Scientist: The target is a Nonomuraea protein of the glyoxalase/bleomycin resistance protein/dioxygenase superfamily. Its site is a face of beta strands with adjoining loops, and the binder is a helical miniprotein of 90 residues.

Target: MHTTLIVIYTDRLQECTDFYTSVGLPLQIEQHGNGPEHYATELGTTLFELYPTSERRPATGSLRLGFRIPDHAVARELPPGRHLLTDPDGRTVALEIIKETTRRTA

Starting binder: SVIERLRRLLEELDERVDRVLNAEEENDEDDIHLVTRLFIAARRYIAARARGDRGEAREAVRKFLYYASQLKNRRLARAFYDYLREILAV

The predicted pose of the binder on its target:
Amino acid sequence: MHTTLIVIYTDRLQECTDFYTSVGLPLQIEQHGNGPEHYATELGTTLFELYPTSERRPATGSLRLGFRIPDHAVARELPPGRHLLTDPDGRTVALEIIKETTRRTA
Amino acid sequence: SVIERLRRLLEELDERVDRVLNAEEENDEDDIHLVTRLFIAARRYIAARARGDRGEAREAVRKFLYYASQLKNRRLARAFYDYLREILAV
């Protein structure tokens, strides 16, 4: 059993995109047809999306998220280990930064 | 180059998909999320081809087919299957 889709609707789309990118999610801008610009990436088998709110899609609100991220993906100066961060909408994000020990960089 | 041709084909697909989506007054939300997954898989395939990573390229195709098979809009499905056929010939 696996999570396949997470969609967060937010009034702070760019701020949230910047936050989740900073903690290592490789979000890419998406827009299809006349639909709204949104940001998305696959985390393993899960599609993770940030969308603007609309009349039919109000802000998601409270949610707690945990991510396990390799240290080289994190743009923030955080040591390996566990961190609790707060996103622009007040969500707690539990971040586990993993030190990669066999990485080669040529 | 092969990579440049693959990227051109993806741009053509994007334009075609936009036309299909814009022809509808309202699109099924499941299809909208599948379209996002299909483009992610398409970009993953091109990146894998650029690296010579045959295993990753095969996985990207597997995911692409899995998502394309779930599309409800038949014109969307046709666009993505036509694209897959074209890139596998490159």

Colleague: The binder's second helix lies across those strands, with the first and third helping at either side. All the structures and binding effects we discuss are computed, not measured.

Scientist: If we mutate the binder's glutamate 29 to tryptophan, arginine 37 to histidine and isoleucine 40 to leucine, does it hold the target any differently?

Colleague: Yes, its predicted hold is far weaker. Originally, Glu29 pairs with the target's Arg57, Arg37 with its Glu42, and Ile40 rests on its Thr41 and Glu42. The mutant has no reliable placement, though losing both salt bridges is a plausible cause.

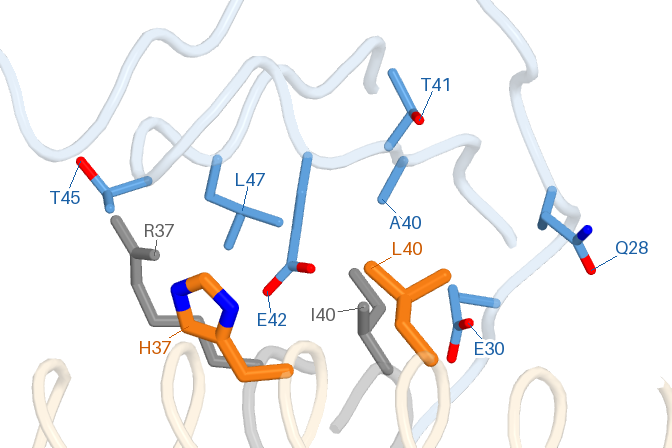
Arginine 37 to histidine and isoleucine 40 to leucine near the target's Thr41, Glu42 and Leu47, with old side chains gray, new ones orange and target residues blue. Each close-up shows one of several predicted models, with close polar atoms joined by dashes; the text goes by what most predictions agree on, which may be fewer bonds.

Scientist: Do aspartate 18 to leucine and arginine 37 to valine help or hurt?

Colleague: They hurt predicted binding badly, leaving the pose uncertain. Asp18 hydrogen-bonds to the backbone of the target's Gly33, and Arg37 to that of its Thr4. Neither hydrocarbon side chain can supply such a bond.

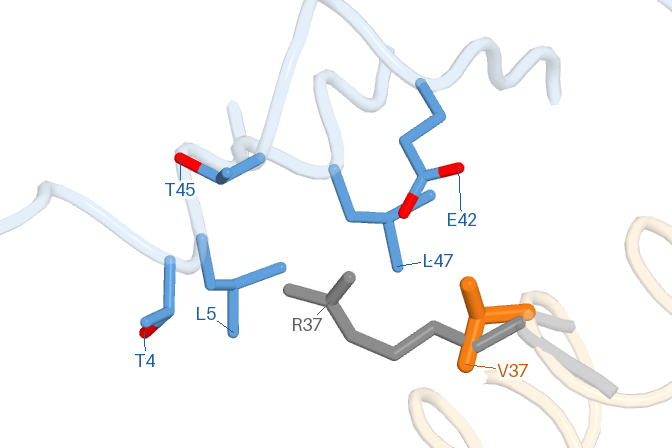
Arginine 37 to valine near the target's Thr4, Glu42 and Leu47.

Scientist: Which way does binding move with asparagine 22 to serine, glutamate 29 to tyrosine and arginine 37 to histidine?

Colleague: Steeply downward in the prediction, with no dependable pose. Asn22 hydrogen-bonds to the target's Asn34, which serine may be too short to reach, and both charged partners are removed again. The starting binder remains the working design.

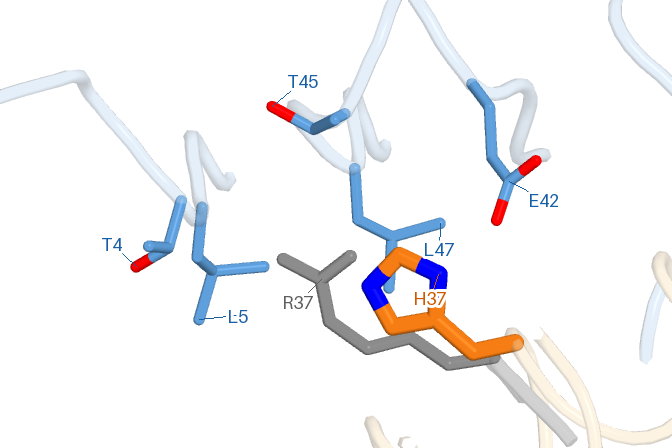
Arginine 37 to histidine beside the target's Thr4, Glu42 and Leu47.

Scientist: Does the hold change with threonine 36 to aspartate and arginine 44 to lysine?

Colleague: Yes, it is predicted to improve, and this becomes the working design. Asp36 keeps threonine's hydrogen bond to the target's His38 and adds one to its His32, while Lys44 only grazes its Glu42. The two histidines may offset the cost of placing an acid near the target's Glu30 and Glu49.

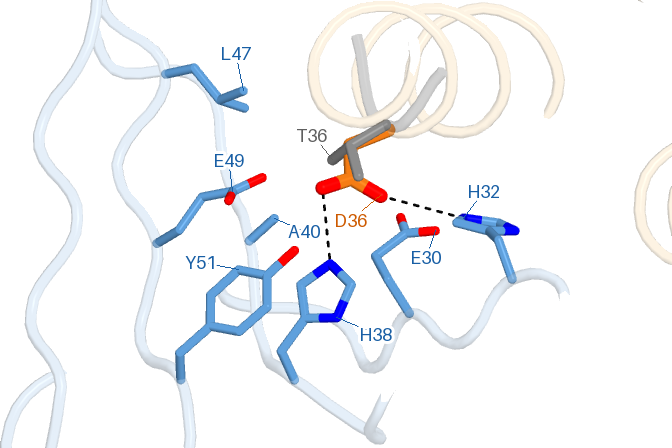
Threonine 36 to aspartate among the target's Glu30, His32, His38 and Glu49.

Scientist: Do valine 35 to alanine, aspartate 36 to threonine and alanine 77 to serine help or hurt?

Colleague: They hurt considerably, by prediction. Ala35 gives up most of valine's packing on the target's His32, and Ser77 makes no lasting contact. Thr36 bonds to both target histidines here, so those bonds alone cannot explain aspartate's apparent advantage.

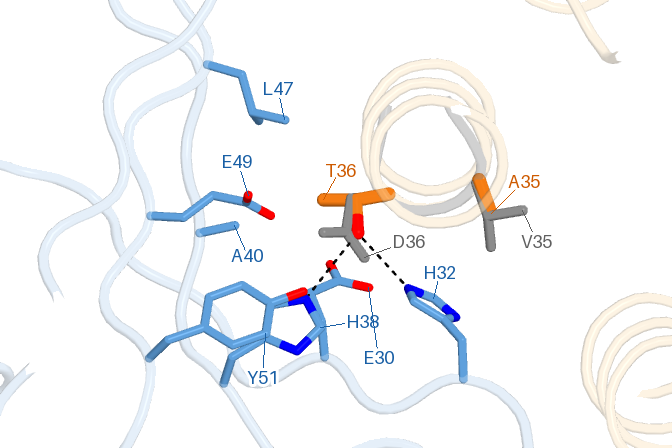
Aspartate 36 to threonine and valine 35 to alanine near the target's His32 and His38.

Scientist: What direction does binding take with valine 35 to threonine, aspartate 36 to asparagine and arginine 43 to histidine?

Colleague: Far downward, as modelled, with no trustworthy pose. The mutations make a contact with the target's His32 more polar, neutralize position 36, and remove the arginine that pairs with its Glu30. Their effects cannot be separated.

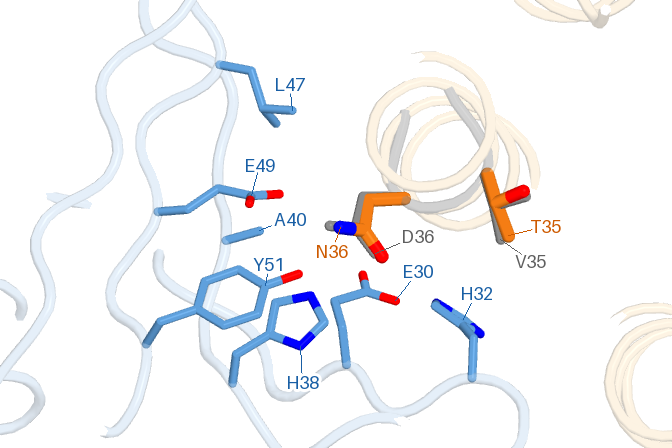
Aspartate 36 to asparagine and valine 35 to threonine, laid onto the earlier pose, near the target's His32 and His38.

Scientist: With arginine 19 to alanine, isoleucine 32 to methionine and asparagine 73 to aspartate, does the binder hold on differently?

Colleague: Yes, it is expected to hold better, and all three join the working design. Ile32 brushes the target's Tyr51, whereas Met32 brushes its His32. Positions 19 and 73 have no steady contact either way, so the contacts leave this gain unexplained.

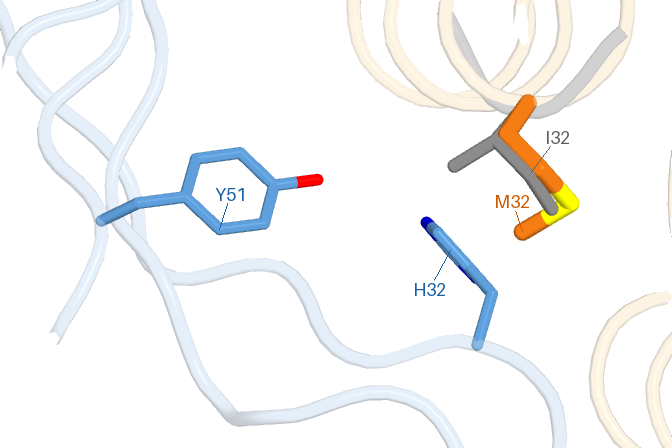
Isoleucine 32 to methionine near the target's His32 and Tyr51.

Scientist: Do aspartate 14 to lysine, valine 35 to leucine and arginine 43 to threonine help or hurt?

Colleague: They help in the prediction, giving a new working design. Where aspartate hardly reaches, Lys14 hydrogen-bonds to the side chain and backbone of the target's Gln31. Leu35 still rests on its His32. Thr43 loses the salt bridge to the target's Glu30 but bonds to and packs against its Gln28. The binder's Asp36 also gains packing on the target's Ala40 and Leu47, suggesting a closer fit.

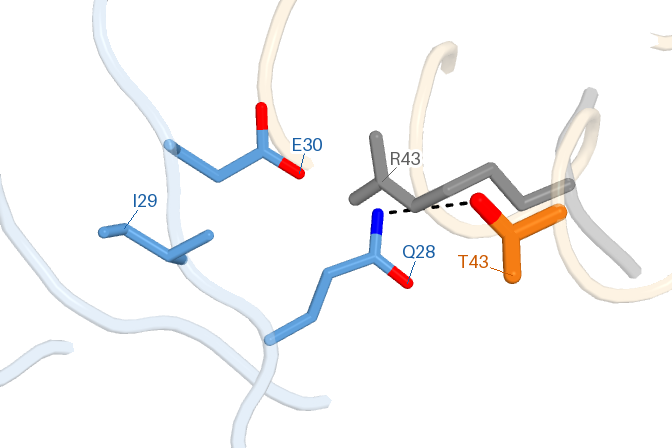
Arginine 43 to threonine beside the target's Gln28 and Glu30.

Scientist: Which way does binding go with asparagine 22 to histidine, glutamate 29 to aspartate and lysine 63 to alanine?

Colleague: Downward, as computed. His22 keeps a bond to the target's Asn34 but loses the one to its backbone, while Asp29 still pairs with its Arg57. The target's Glu42 loses the binder's Lys63 and Tyr67 as partners, and a new bridge from Lys44 apparently does not compensate.

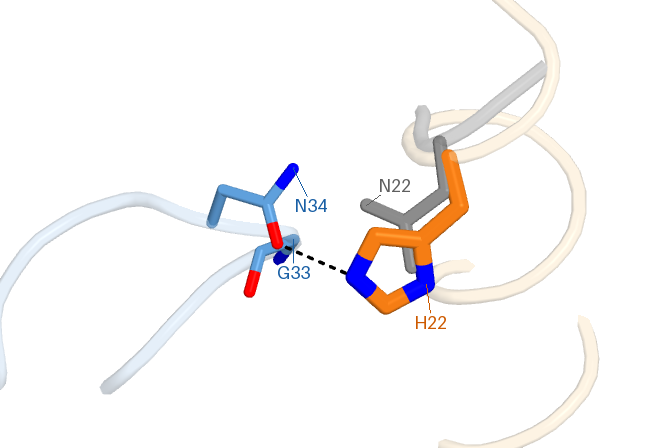
Asparagine 22 to histidine beside the target's Gly33 and Asn34.

Scientist: If we swap in aspartate 18 to asparagine, glutamate 29 to aspartate and arginine 37 to tyrosine, is the hold different?

Colleague: Yes, predicted binding falls sharply and the pose is unresolved. The first two changes are conservative, which casts suspicion on the third. Arg37 bonds to the backbone of the target's Thr4 and Thr45, pairs with its Glu42 and lies on its Leu47, a combination tyrosine is unlikely to match.

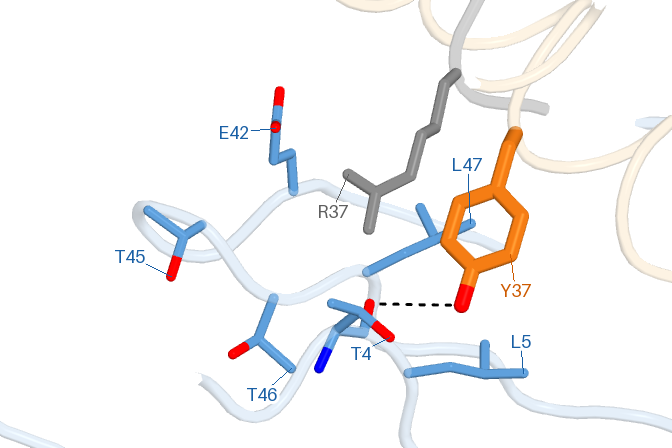
Arginine 37 to tyrosine near the target's Thr4, Glu42, Thr45 and Leu47.

Scientist: Do leucine 21 to histidine, asparagine 22 to tyrosine and glutamate 29 to tyrosine help or hurt?

Colleague: They hurt the modelled binding greatly. His21 keeps contact with the target's His32 but loses its Gly33, and Tyr22 forfeits the hydrogen bonds to its Asn34. Tyr29 trades the salt bridge for packing on the target's Leu5. These rings seem poor substitutes for the original contacts.

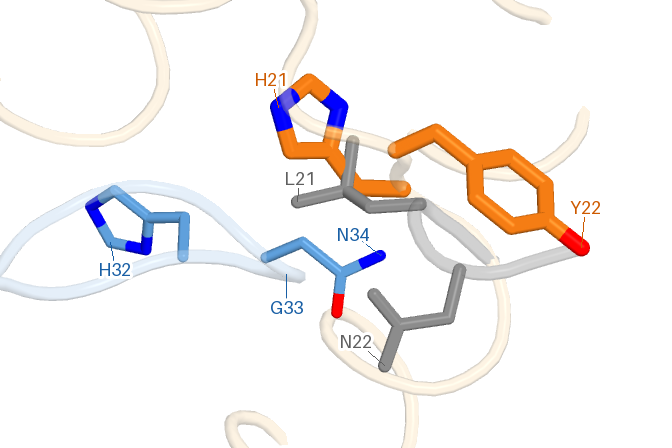
Asparagine 22 to tyrosine and leucine 21 to histidine, with the old binder laid onto the new pose, by the target's His32, Gly33 and Asn34.

Scientist: What is the direction for lysine 14 to aspartate, leucine 35 to isoleucine and aspartate 36 to threonine?

Colleague: Strongly downward, by prediction. Asp14 loses the bonds to the target's Gln31, and Thr36 the bond to its His32, although Ile35 still packs there. The binder's Thr43 also leaves the target's Gln28. Relieving the crowding of negative charges at position 36 does not rescue this mutant.

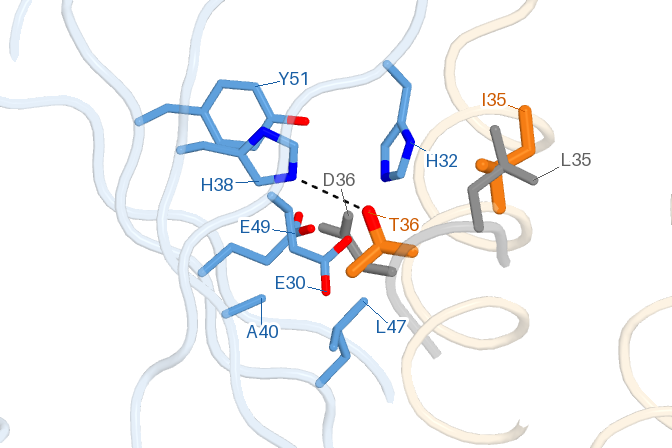
Aspartate 36 to threonine and leucine 35 to isoleucine near the target's Glu30, His32 and His38.

Scientist: Does the hold change with glutamate 29 to histidine, aspartate 36 to asparagine and phenylalanine 39 to threonine?

Colleague: Yes, it is expected to weaken greatly, and no convincing pose emerges. Two acids go, along with the Phe39 ring that lies against the target's His32. Threonine probably cannot cover that surface.

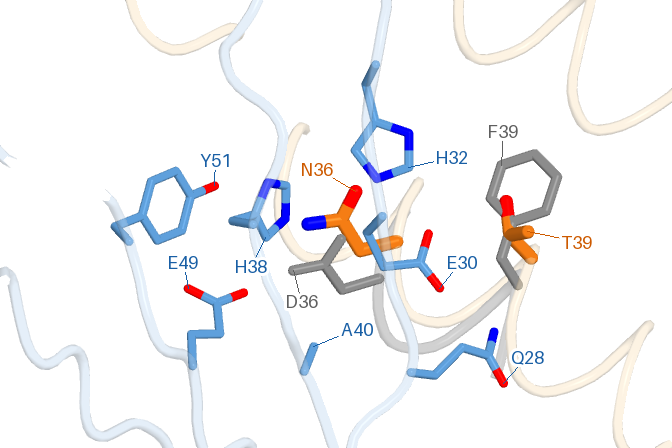
Aspartate 36 to asparagine and phenylalanine 39 to threonine, laid onto the earlier pose, near the target's Gln28, His32 and His38.

Scientist: Do aspartate 36 to tyrosine, isoleucine 40 to phenylalanine and lysine 63 to glycine help or hurt?

Colleague: They hurt severely in the prediction, with no reliable placement. Asp36 and Ile40 both sit against the target's Ala40, where two rings may not fit. Glycine removes a salt bridge to the target's Glu42 and could loosen the binder's third helix.

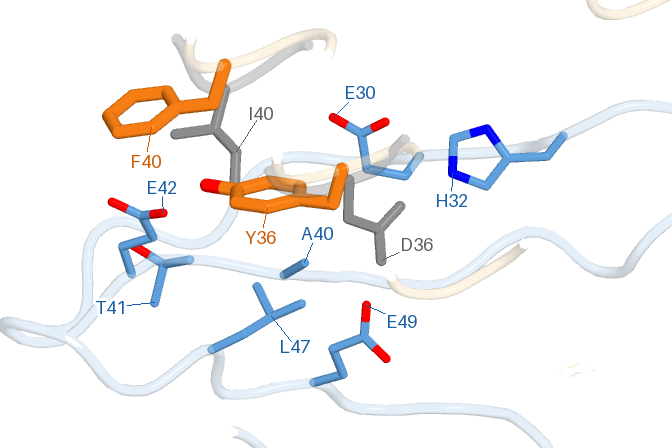
Aspartate 36 to tyrosine and isoleucine 40 to phenylalanine over the target's Glu30, Ala40 and Thr41.

Scientist: Which way does binding move with lysine 14 to leucine and glutamate 29 to asparagine?

Colleague: Downward, as modelled. Neither new residue keeps a steady contact, so the links to the target's Gln31 and Arg57 disappear. The binder's Asn22 also lets go of the target's Gly33 and Asn34, suggesting that the edges of the interface loosen.

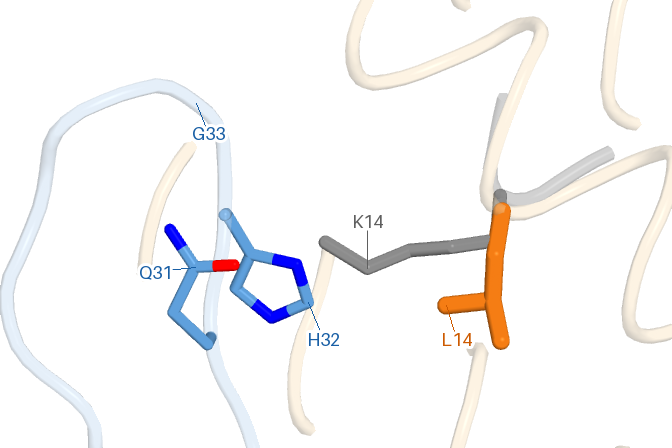
Lysine 14 to leucine near the target's Gln31, His32 and Gly33.

Scientist: With lysine 14 to alanine and arginine 37 to isoleucine, does the binder hold on differently?

Colleague: Yes, its predicted hold is much poorer. Ala14 cannot reach the target's Gln31, and Ile37 keeps only a faint touch on its Leu47. The binder shifts, bringing its His33 to the target's Val7 and Tyr9 while pulling Asp36 and Ile40 off the target's Ala40. The two long side chains probably help fix its position.

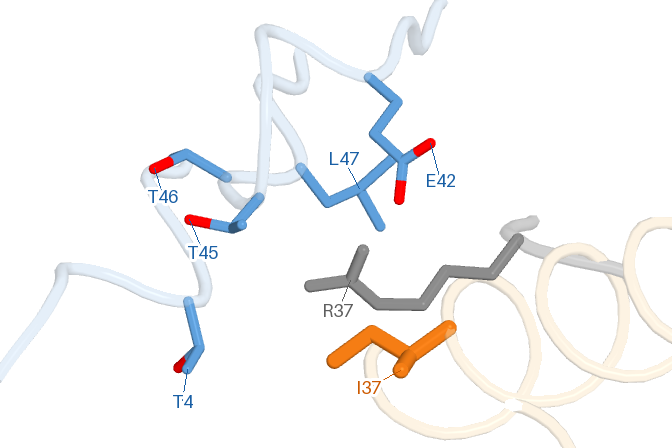
Arginine 37 to isoleucine near the target's Thr4, Glu42, Thr45 and Leu47.

Scientist: Do lysine 14 to glutamine, aspartate 36 to tyrosine and phenylalanine 39 to tryptophan help or hurt?

Colleague: They hurt heavily, as computed, and the pose is uncertain. Glutamine could in principle still bond to the target's Gln31, but larger side chains at positions 36 and 39 may crowd the area around its His32.

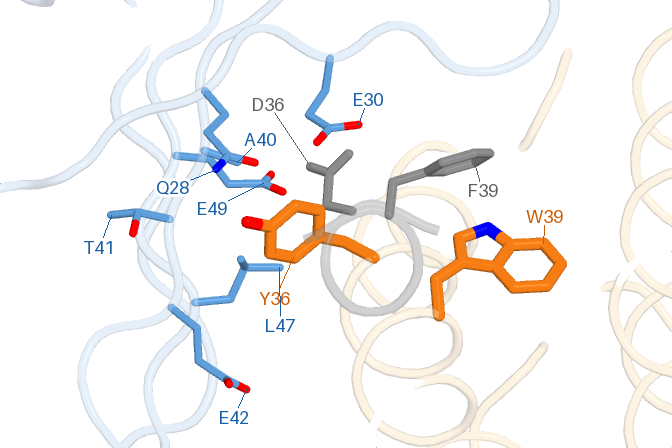
Aspartate 36 to tyrosine and phenylalanine 39 to tryptophan near the target's Gln28, Glu30 and Ala40.

Scientist: What direction does binding take with lysine 14 to glutamate, leucine 35 to phenylalanine and arginine 37 to proline?

Colleague: Far downward in the prediction, without a credible pose. Glutamate cannot donate lysine's hydrogen bonds, and phenylalanine adds bulk against the target's His32. Proline removes arginine's polar network and may kink the binder's second helix.

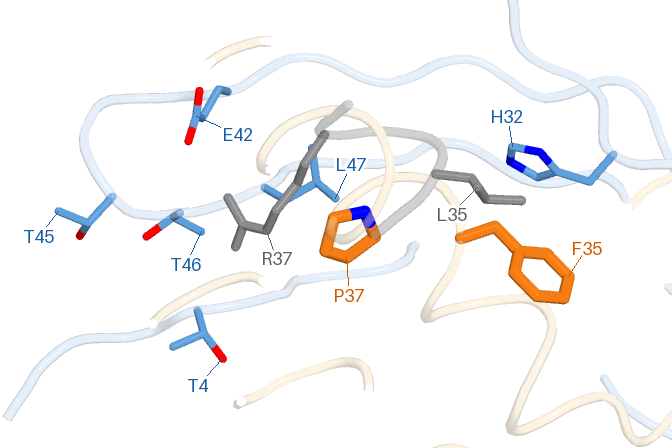
Arginine 37 to proline and leucine 35 to phenylalanine near the target's His32, Glu42 and Leu47.

Scientist: Which design comes out best overall?

Colleague: The working design, carrying Lys14, Ala19, Met32, Leu35, Asp36, Thr43, Lys44 and Asp73. It is predicted to bind far better than the start, with a confidently modelled interface.

Final binder: SVIERLRRLLEELKERVDAVLNAEEENDEDDMHLLDRLFIAATKYIAARARGDRGEAREAVRKFLYYASQLKDRRLARAFYDYLREILAV

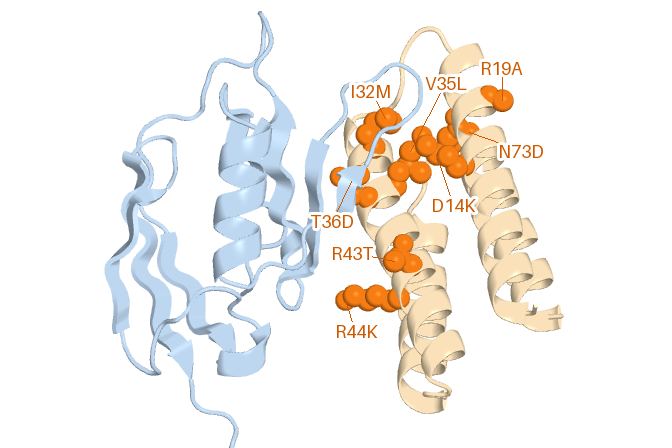
The final complex, with the target pale blue, the binder pale orange and side chains that differ from the start as orange spheres.

Scientist: So what does this target want from a binder?

Colleague: The predictions favor a polar core on the second helix, with a small acid at 36 facing the target's His32 and His38, and arginine at 37 reaching its Glu42 and nearby backbone. Every mutant replacing either fares much worse, though mutations always come in groups, so individual credit is inferred.

Around the target's His32, they favor the binder's hydrophobic Leu21, Met32, Leu35 and Phe39, with Ile40 resting on the strands. The rim suits hydrogen bonders: Lys14 for the target's Gln31, Asp18 for its Gly33, Asn22 for its Asn34 and Thr43 for its Gln28. The binder also keeps an acid at 29 for the target's Arg57, His33 for its Glu49, and Lys63 and Tyr67 for its Glu42.

The predictions argue against rings at 36 or 40, shrinking 35 or 39, and trading long polar side chains at 14 and 37 for hydrocarbons.